# A nanobody against an HNH nuclease domain-containing protein

The nanobody covers an exposed loop and the neighbouring helices of its target, an HNH nuclease domain-containing protein. The loop offers backbone groups and small side chains, while the helices carry a mixture of acidic and basic residues.

Target sequence: MIGGPNEMNKRKRRDDALYRKNRLPAYERAGGLCENCGAPAAEIHHIVFRSHCGTSDLDNLIVLCRDCHERAHGPDAKSMRERFKQIRREDSYV

Starting nanobody: EVQLLESGGGEVQPGGSLRLSCAASGFSLSDYLMSWYRQAPGKQREWVSTIIADGSTDYAESVKGRFTISRDNAKNTLYLQMSSLRAEDTAVYYCAKLDKIRVRGRLRYTLYWGQGTLVTVKP

Predicted structure:
């Protein structure tokens, strides 16, 4: 019983696989650009953090430059999250 | 149709200043992410600066403190104020709009480019 898998481990393994599947599609969608500012892409960011039950679905991923990624983890995180959610909503109208 | 028309390029001495303009038509530039890029002879096009819809700006490290991006929404015009110019700033400068397009049903972000304006900083 101790050391057996649990539901959190299964969810983590499932999301890790989803992330691996979606890394390239996320970069291809972004065209090598930071989706927040248009500078060269540097990192994939989870809009809702994984620590807050965010998943690696394409609608929860955004590609950012280094500066925007740092800001997304800083004091502006909440306002930037709302902006990123709006970016994903706007994609559905294209 | 979307059009971007850059102007304001020319020759300048080192340490000099120029202001580039980009007249936009076919869309309201204040609704979009707008950028300046440049391409020196024999080199890849490189990002210079961006202004986003909410007015926030960002700059490449090589131009921070010397270049300022701005816009005039009433004139639908984007600007790049360049100062303390150096020989390595010699390039064709392009105005760019972030576009969202579908390629075979897949969303892709890309940049729509103007024709460019040449800036030459004399050695």
């Amino acid at each position: 019983m101790i050391g057996g898998p649990n539901e959190m481990n299964k969810r983590k393994r499932r999301d890790d696989a989803l992330y691996r599947k979606n890394r390239l599609p996320a970069y291809e969608r972004a065209g090598g650009l930071c989706e927040n500012c248009g500078a060269p892409a540097a990192e994939i960011h989870h809009i809702v953090f994984r620590s807050h039950c965010g998943t690696s679905d394409l609608d929860n991923l955004i590609v950012l430059c280094r500066d925007c990624h740092e800001r997304a983890h800083g004091p502006d995180a909440k306002s930037m999250r709302e902006r990123f959610k709006q970016i994903r909503r706007e994609d559905s109208y294209v | 149709e979307v059009q971007l028309l850059e102007s304001g390029g020319g020759e300048v001495q080192p340490g000099g200043s120029l202001r580039l303009s980009c007249a936009a038509s076919g869309f309201s530039l204040s609704d979009y992410l707008m950028s300046w890029y440049r391409q020196a002879p024999g080199k890849q096009r490189e990002w210079v600066s961006t202004i986003i819809a909410d007015g926030s700006t960002d700059y490449a490290e090589s131009v921070k403190g010397r270049f300022t991006i701005s816009r005039d929404n009433a004139k639908n015009t984007l600007y790049l104020q360049m100062s303390s110019l150096r020989a390595e700033d010699t390039a064709v400068y392009y105005c760019a709009k972030l576009d969202k397009i579908r390629v075979r049903g897949r969303l892709r972000y890309t940049l729509y480019w103007g024709q460019g304006t040449l800036v030459t900083v004399k050695p």

Numbering runs sequentially along each chain, without an antibody scheme. The binder's CDR1, CDR2 and framework meet the target loop around Cys37, Gly38 and Ala39. CDR3 spans the target from Glu28 and Arg29 to Asp91 and the terminal Val94. All structures and outcomes here are computed rather than measured, with each effect on binding inferred from a model of the complex.

Each variant is compared with the parent, the best design so far, which is initially the starting nanobody.

## CDR3 and the edge of CDR2

L107K, in CDR3, is predicted to bind much more weakly. The parent's Leu107 rests against target Arg29, Asp91 and Val94, whereas the lysine variant cannot be placed reliably. Although an acid is nearby, the site may depend on nonpolar packing that a flexible, charged side chain supplies poorly. Leucine stays.

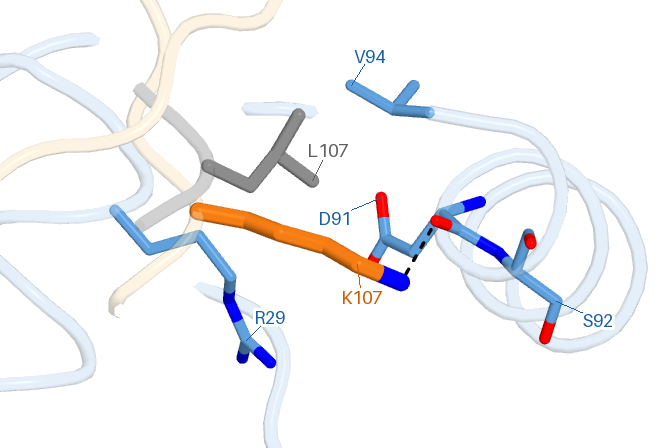
L107K is shown near target Arg29, Asp91, Ser92 and Val94, with the old side chain gray, the new one orange and target residues blue. In every panel, a dashed line is a polar contact in that particular model; the description keeps to bonds found in a majority of the models.

L111Y, further along CDR3, is predicted to destabilize the complex greatly. Binder Leu111 makes a hydrophobic contact with target Leu33, and with tyrosine the model finds no dependable arrangement. A larger, rigid ring with a polar tip may fit this contact badly. The edit is dropped.

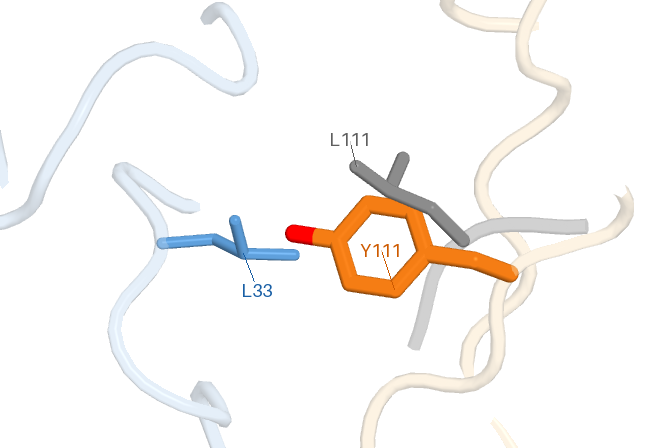
L111Y is overlaid on the parent's pose beside target Leu33.

With D54F in CDR2, the nanobody is predicted to bind more weakly. Binder Asp54 has no consistent target partner in the parent, and the variant's placement is uncertain, so the contacts do not explain the loss. Aspartate is retained.

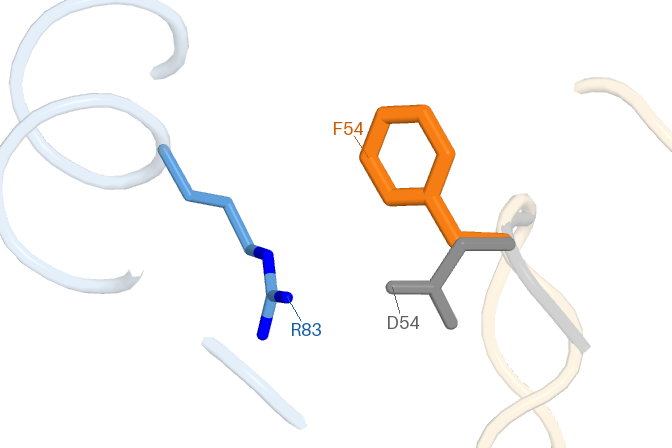
D54F is overlaid on the parent's pose near target Arg83.

K100R, back in CDR3, is predicted to bind far more weakly. Binder Lys100 forms a salt bridge with target Asp91 and lies against Val94. Arginine preserves the charge, yet yields no trustworthy model of the complex. Its longer reach and broad guanidinium group may not suit the space, and lysine stays.

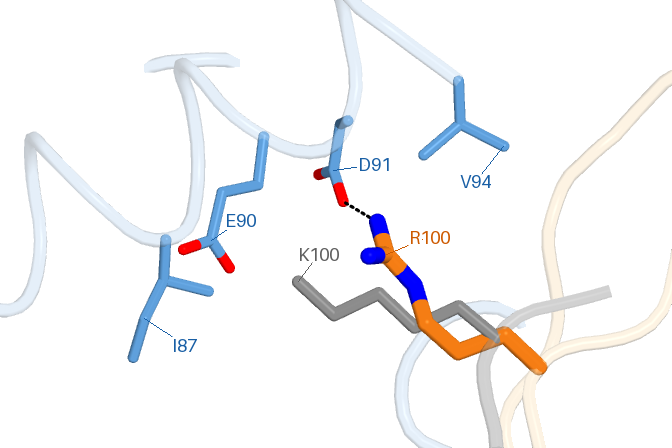
K100R is shown with target Ile87, Glu90, Asp91 and Val94.

The CDR3 edit Y109N is predicted to stabilize the complex. Binder Tyr109 lies across target Arg29, Ala30 and Glu35 and hydrogen-bonds to Arg88 and Asp91. Asparagine keeps only the Ala30 contact and the backbone-to-backbone hydrogen bond with Arg29, while binder Lys100 now sits near the like charge of target Arg88. These changes do not obviously explain a gain, though the ring may carry a cost in such charged surroundings. This variant becomes the parent.

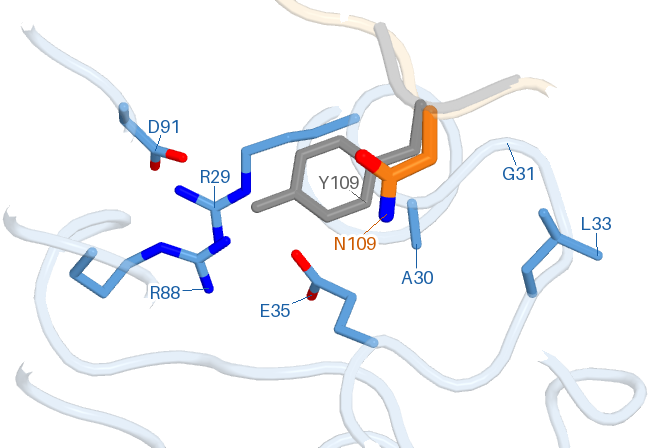
Y109N is shown among target Arg29, Ala30, Gly31, Leu33, Glu35, Arg88 and Asp91.

I52Q, in CDR2, is predicted to bind more tightly. Binder Ile52 leans on target Arg83, whereas glutamine hydrogen-bonds to the backbone of target Asn36. An amide can satisfy exposed backbone groups as a hydrocarbon cannot, which plausibly accounts for the gain. The parent now carries both Gln52 and Asn109.

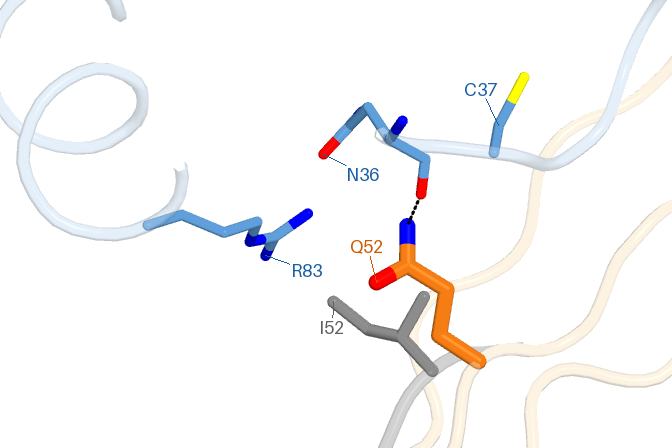
I52Q is shown with target Asn36, Cys37 and Arg83.

N109I is predicted to destabilize the complex. Isoleucine preserves this CDR3 position's backbone bond to target Arg29 and its contact with Ala30, and also touches Glu35. Binder Leu107 gains contact with target Arg29 as well. The extra packing may be outweighed by setting a nonpolar group against the Glu35 carboxylate, which prefers water or a polar partner. Asparagine remains in the parent.

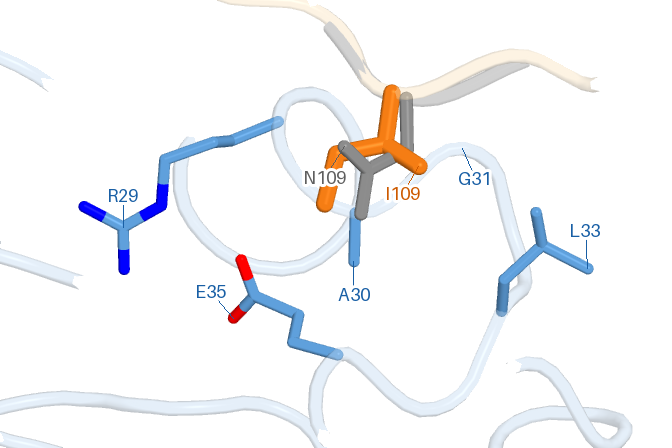
N109I is shown beside target Arg29, Ala30, Gly31, Leu33 and Glu35.

For L107E, predicted binding is much weaker. In this parent, binder Leu107 sits against target Asp91 and Val94. Glutamate still touches Val94 but brings a negative charge close to Asp91. Binder Lys100 also loses its packing against target Val94, and binder Arg102 its hydrogen bond to that residue's backbone. Repulsion probably unsettles this part of CDR3, and leucine is kept.

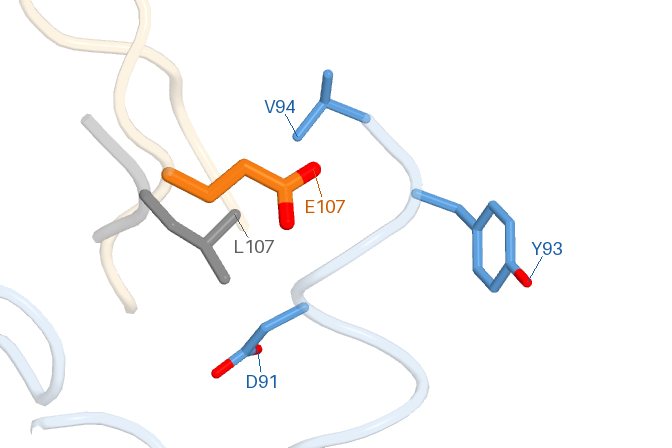
L107E is shown with target Asp91, Tyr93 and Val94.

## The target's Cys37 loop and Asp91 patch

L33I, in CDR1, is predicted to bind more weakly. Binder Leu33 covers target Cys37 and Gly38, while isoleucine reaches only Cys37. The two side chains are equal in size, so branching closer to the backbone may make for a poorer fit against the loop. The parent is unchanged.

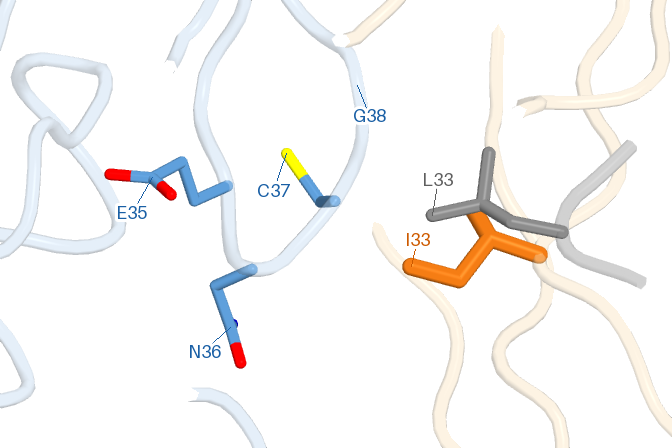
L33I is shown against target Glu35, Asn36, Cys37 and Gly38.

K100M is predicted to destabilize the complex markedly. Methionine resembles lysine in length and maintains the CDR3 contact with target Val94, but cannot form the salt bridge to Asp91. A new contact between binder Leu107 and target Arg29 does not compensate. The charged tip of Lys100 therefore appears to matter, and it stays.

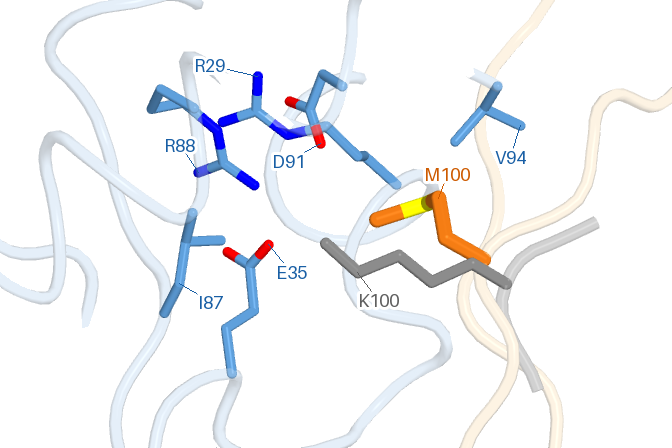
K100M is shown with target Arg29, Glu35, Ile87, Arg88, Asp91 and Val94.

The CDR1 variant L33M is predicted to bind more weakly. Methionine lies against target Asn36 and Cys37, where leucine covers Cys37 and Gly38. That shift alone does not explain the result, although holding a more flexible side chain in place may be costly. The edit is not carried forward.

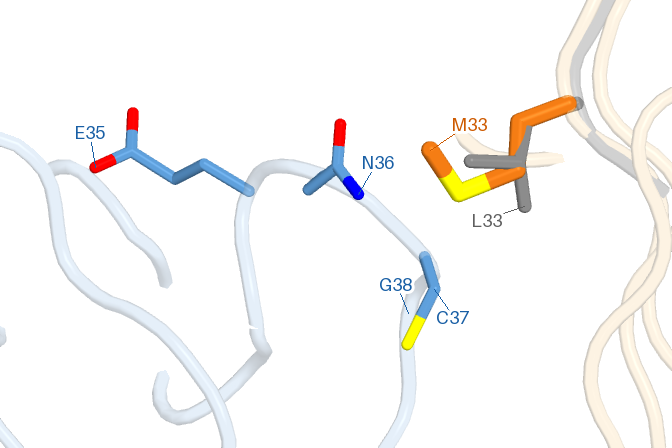
L33M is shown beside target Glu35, Asn36, Cys37 and Gly38.

D58G, in CDR2, is predicted to destabilize the complex. Binder Asp58 both touches target Cys37 and forms a salt bridge with Arg71, while glycine makes no lasting contact. Losing those interactions is the likely cause, perhaps along with a looser backbone. Aspartate stays.

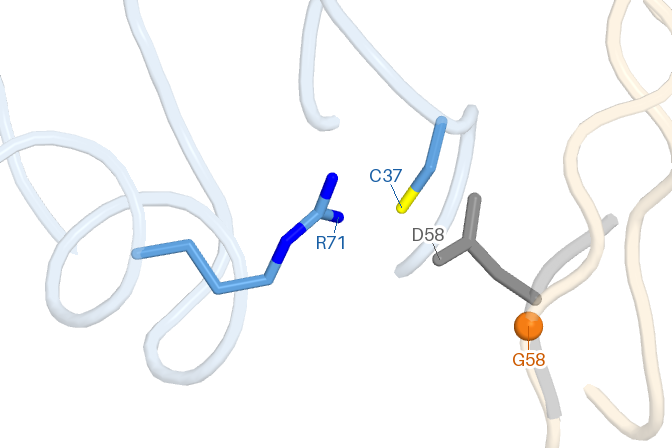
D58G is shown with target Cys37 and Arg71.

With N109R in CDR3, the nanobody is predicted to bind more tightly. Arginine keeps the backbone bond to target Arg29 and the Ala30 contact, lies along Glu35, and forms salt bridges with both Glu35 and Asp91. It also approaches the like charge of target Arg88, which binder Lys100 no longer does, and binder Arg102 loses its packing against target Val94.

Pairing with the two acids seems to outweigh these costs. Tyrosine and isoleucine also reach target Glu35, but neither brings a complementary charge. This variant becomes the parent, with Gln52 and Arg109.

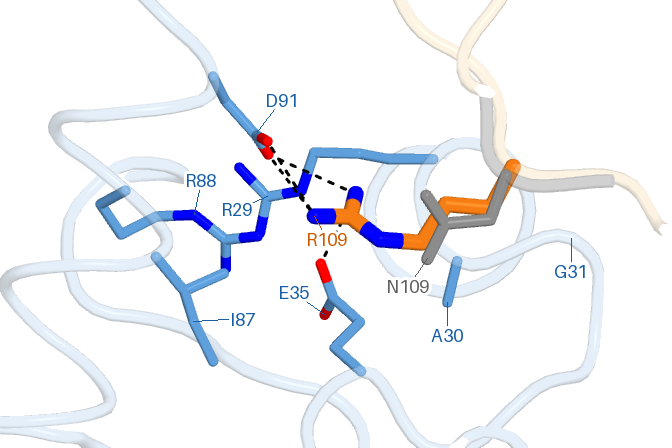
N109R is shown among target Arg29, Ala30, Gly31, Glu35, Ile87, Arg88 and Asp91.

K100S is predicted to bind more weakly than the new parent. Serine still touches target Val94 but gives up the Asp91 salt bridge, and binder Arg109 no longer packs against target Glu35. Binder Arg102, Leu107 and Arg108 gain contacts with target Val94, Arg29 and the Glu28 backbone, respectively, without making up the loss. Lysine appears useful even when Arg109 also pairs with target Asp91, and it is retained.

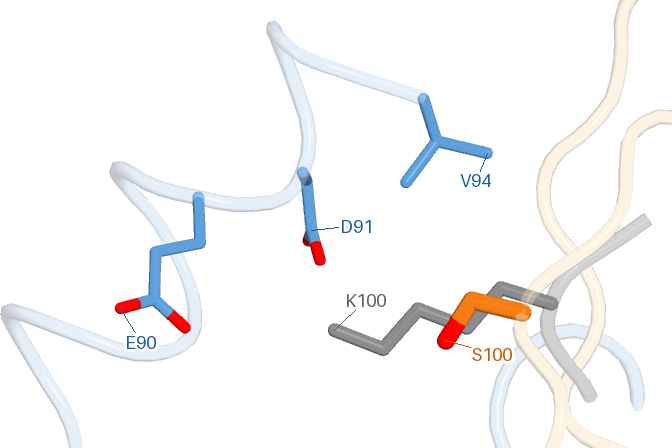
K100S is shown near target Glu90, Asp91 and Val94.

## The target surface from Glu28 to Gly38

R108E, in CDR3, is predicted to leave binding about the same. Binder Arg108 lies against target Glu28 and forms a salt bridge with it. Glutamate keeps the packing but puts like charges together, and binder Lys100 loses contact with target Val94. Tolerance of a charge reversal suggests that this bridge contributes little, perhaps because water screens it. The parent keeps arginine.

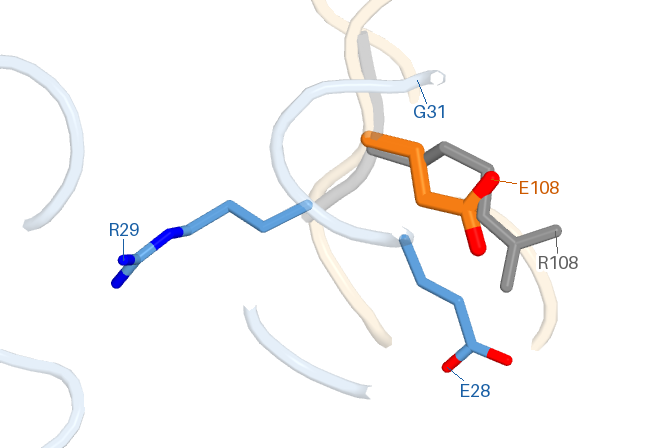
R108E is shown with target Glu28, Arg29 and Gly31.

The predicted stability of the complex hardly changes with T110Q. Threonine and glutamine at this CDR3 position both only graze target Leu33, so the longer polar side chain finds no new partner. Threonine stays.

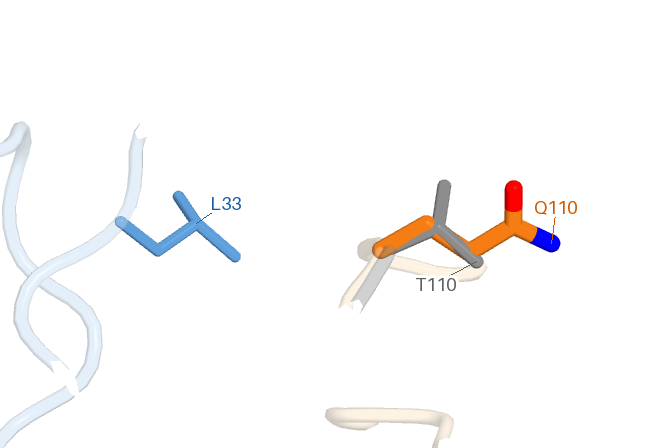
T110Q is shown beside target Leu33.

L33F, in CDR1, is predicted to bind about as tightly as the parent. The ring contacts target Asn36 and Cys37 in place of Cys37 and Gly38, and binder Leu98 gains contact with target Leu33. Meanwhile, binder Tyr37 loses its hydrogen bond to the target's Gly38 backbone, and binder Thr50 loses both its hydrogen bond and its packing with target Cys37.

Gains and losses may roughly cancel. Phenylalanine gives up target Gly38 just as isoleucine and methionine do, so that contact alone does not seem to decide the outcome. Leucine is kept.

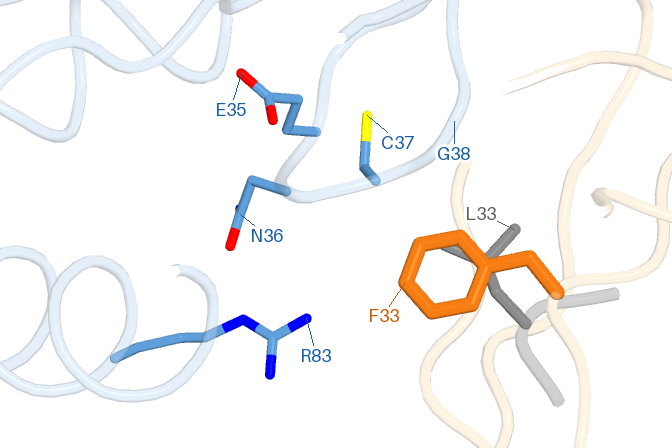
L33F is shown with target Glu35, Asn36, Cys37, Gly38 and Arg83.

R108Q is predicted neither to stabilize nor to destabilize the complex appreciably. Glutamine rests against target Glu28 without the salt bridge. Positive, negative and neutral side chains all keep this packing and fare alike, suggesting that charge matters little at this CDR3 position. The edit is not adopted.

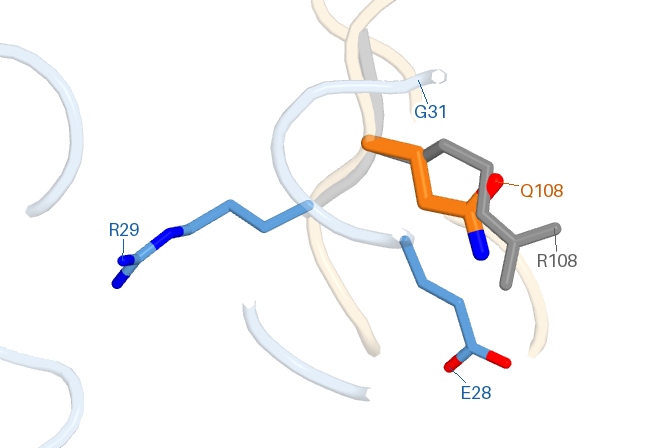
R108Q is shown beside target Glu28, Arg29 and Gly31.

## The whole interface

The best design carries I52Q and Y109R relative to the start, the latter reached by way of asparagine. It is predicted to bind much more tightly than the starting nanobody, and its interface is modelled with confidence.

Final nanobody: EVQLLESGGGEVQPGGSLRLSCAASGFSLSDYLMSWYRQAPGKQREWVSTIQADGSTDYAESVKGRFTISRDNAKNTLYLQMSSLRAEDTAVYYCAKLDKIRVRGRLRRTLYWGQGTLVTVKP

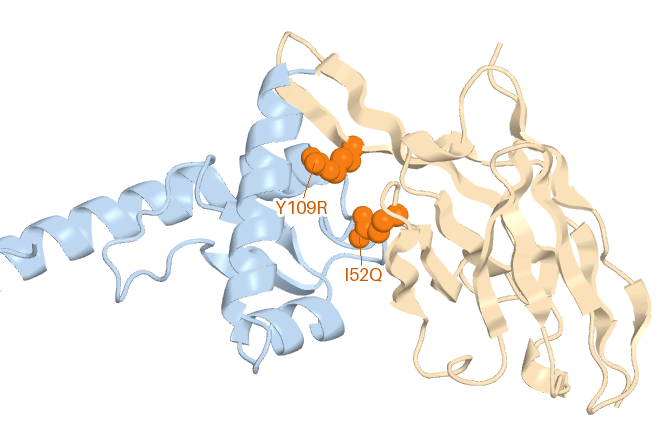
The final complex is shown with the target pale blue, the binder pale orange and the side chains changed by I52Q and Y109R as orange spheres.

In CDR3, the predictions favor specifically placed positive charges alongside nonpolar packing. Binder Arg109 pairs with target Glu35 and Asp91 while its backbone bonds to Arg29. Binder position 100, also facing target Asp91, prefers lysine to arginine, methionine or serine. Leucine suits binder position 107, against target Val94, and position 111, against target Leu33.

Along the target loop, the predictions favor polar groups that meet exposed backbone. Binder Gln52, Thr50 and Tyr37 hydrogen-bond to target Asn36, Cys37 and Gly38, respectively, with binder Leu33 and Trp47 packing alongside. Positions 37, 47 and 50 are never edited, so their importance is inferred from contacts alone. Binder Asp58 and Asp54 complement target Arg71 and Arg83 in the final model.

The predictions disfavor a charge of either sign at binder position 107, tyrosine at 111, largely nonpolar bulk at 109, isoleucine or methionine at 33, phenylalanine at 54 and glycine at 58. They tolerate phenylalanine at 33, glutamine at 110 and a change of charge at 108, with no clear gain from any of them.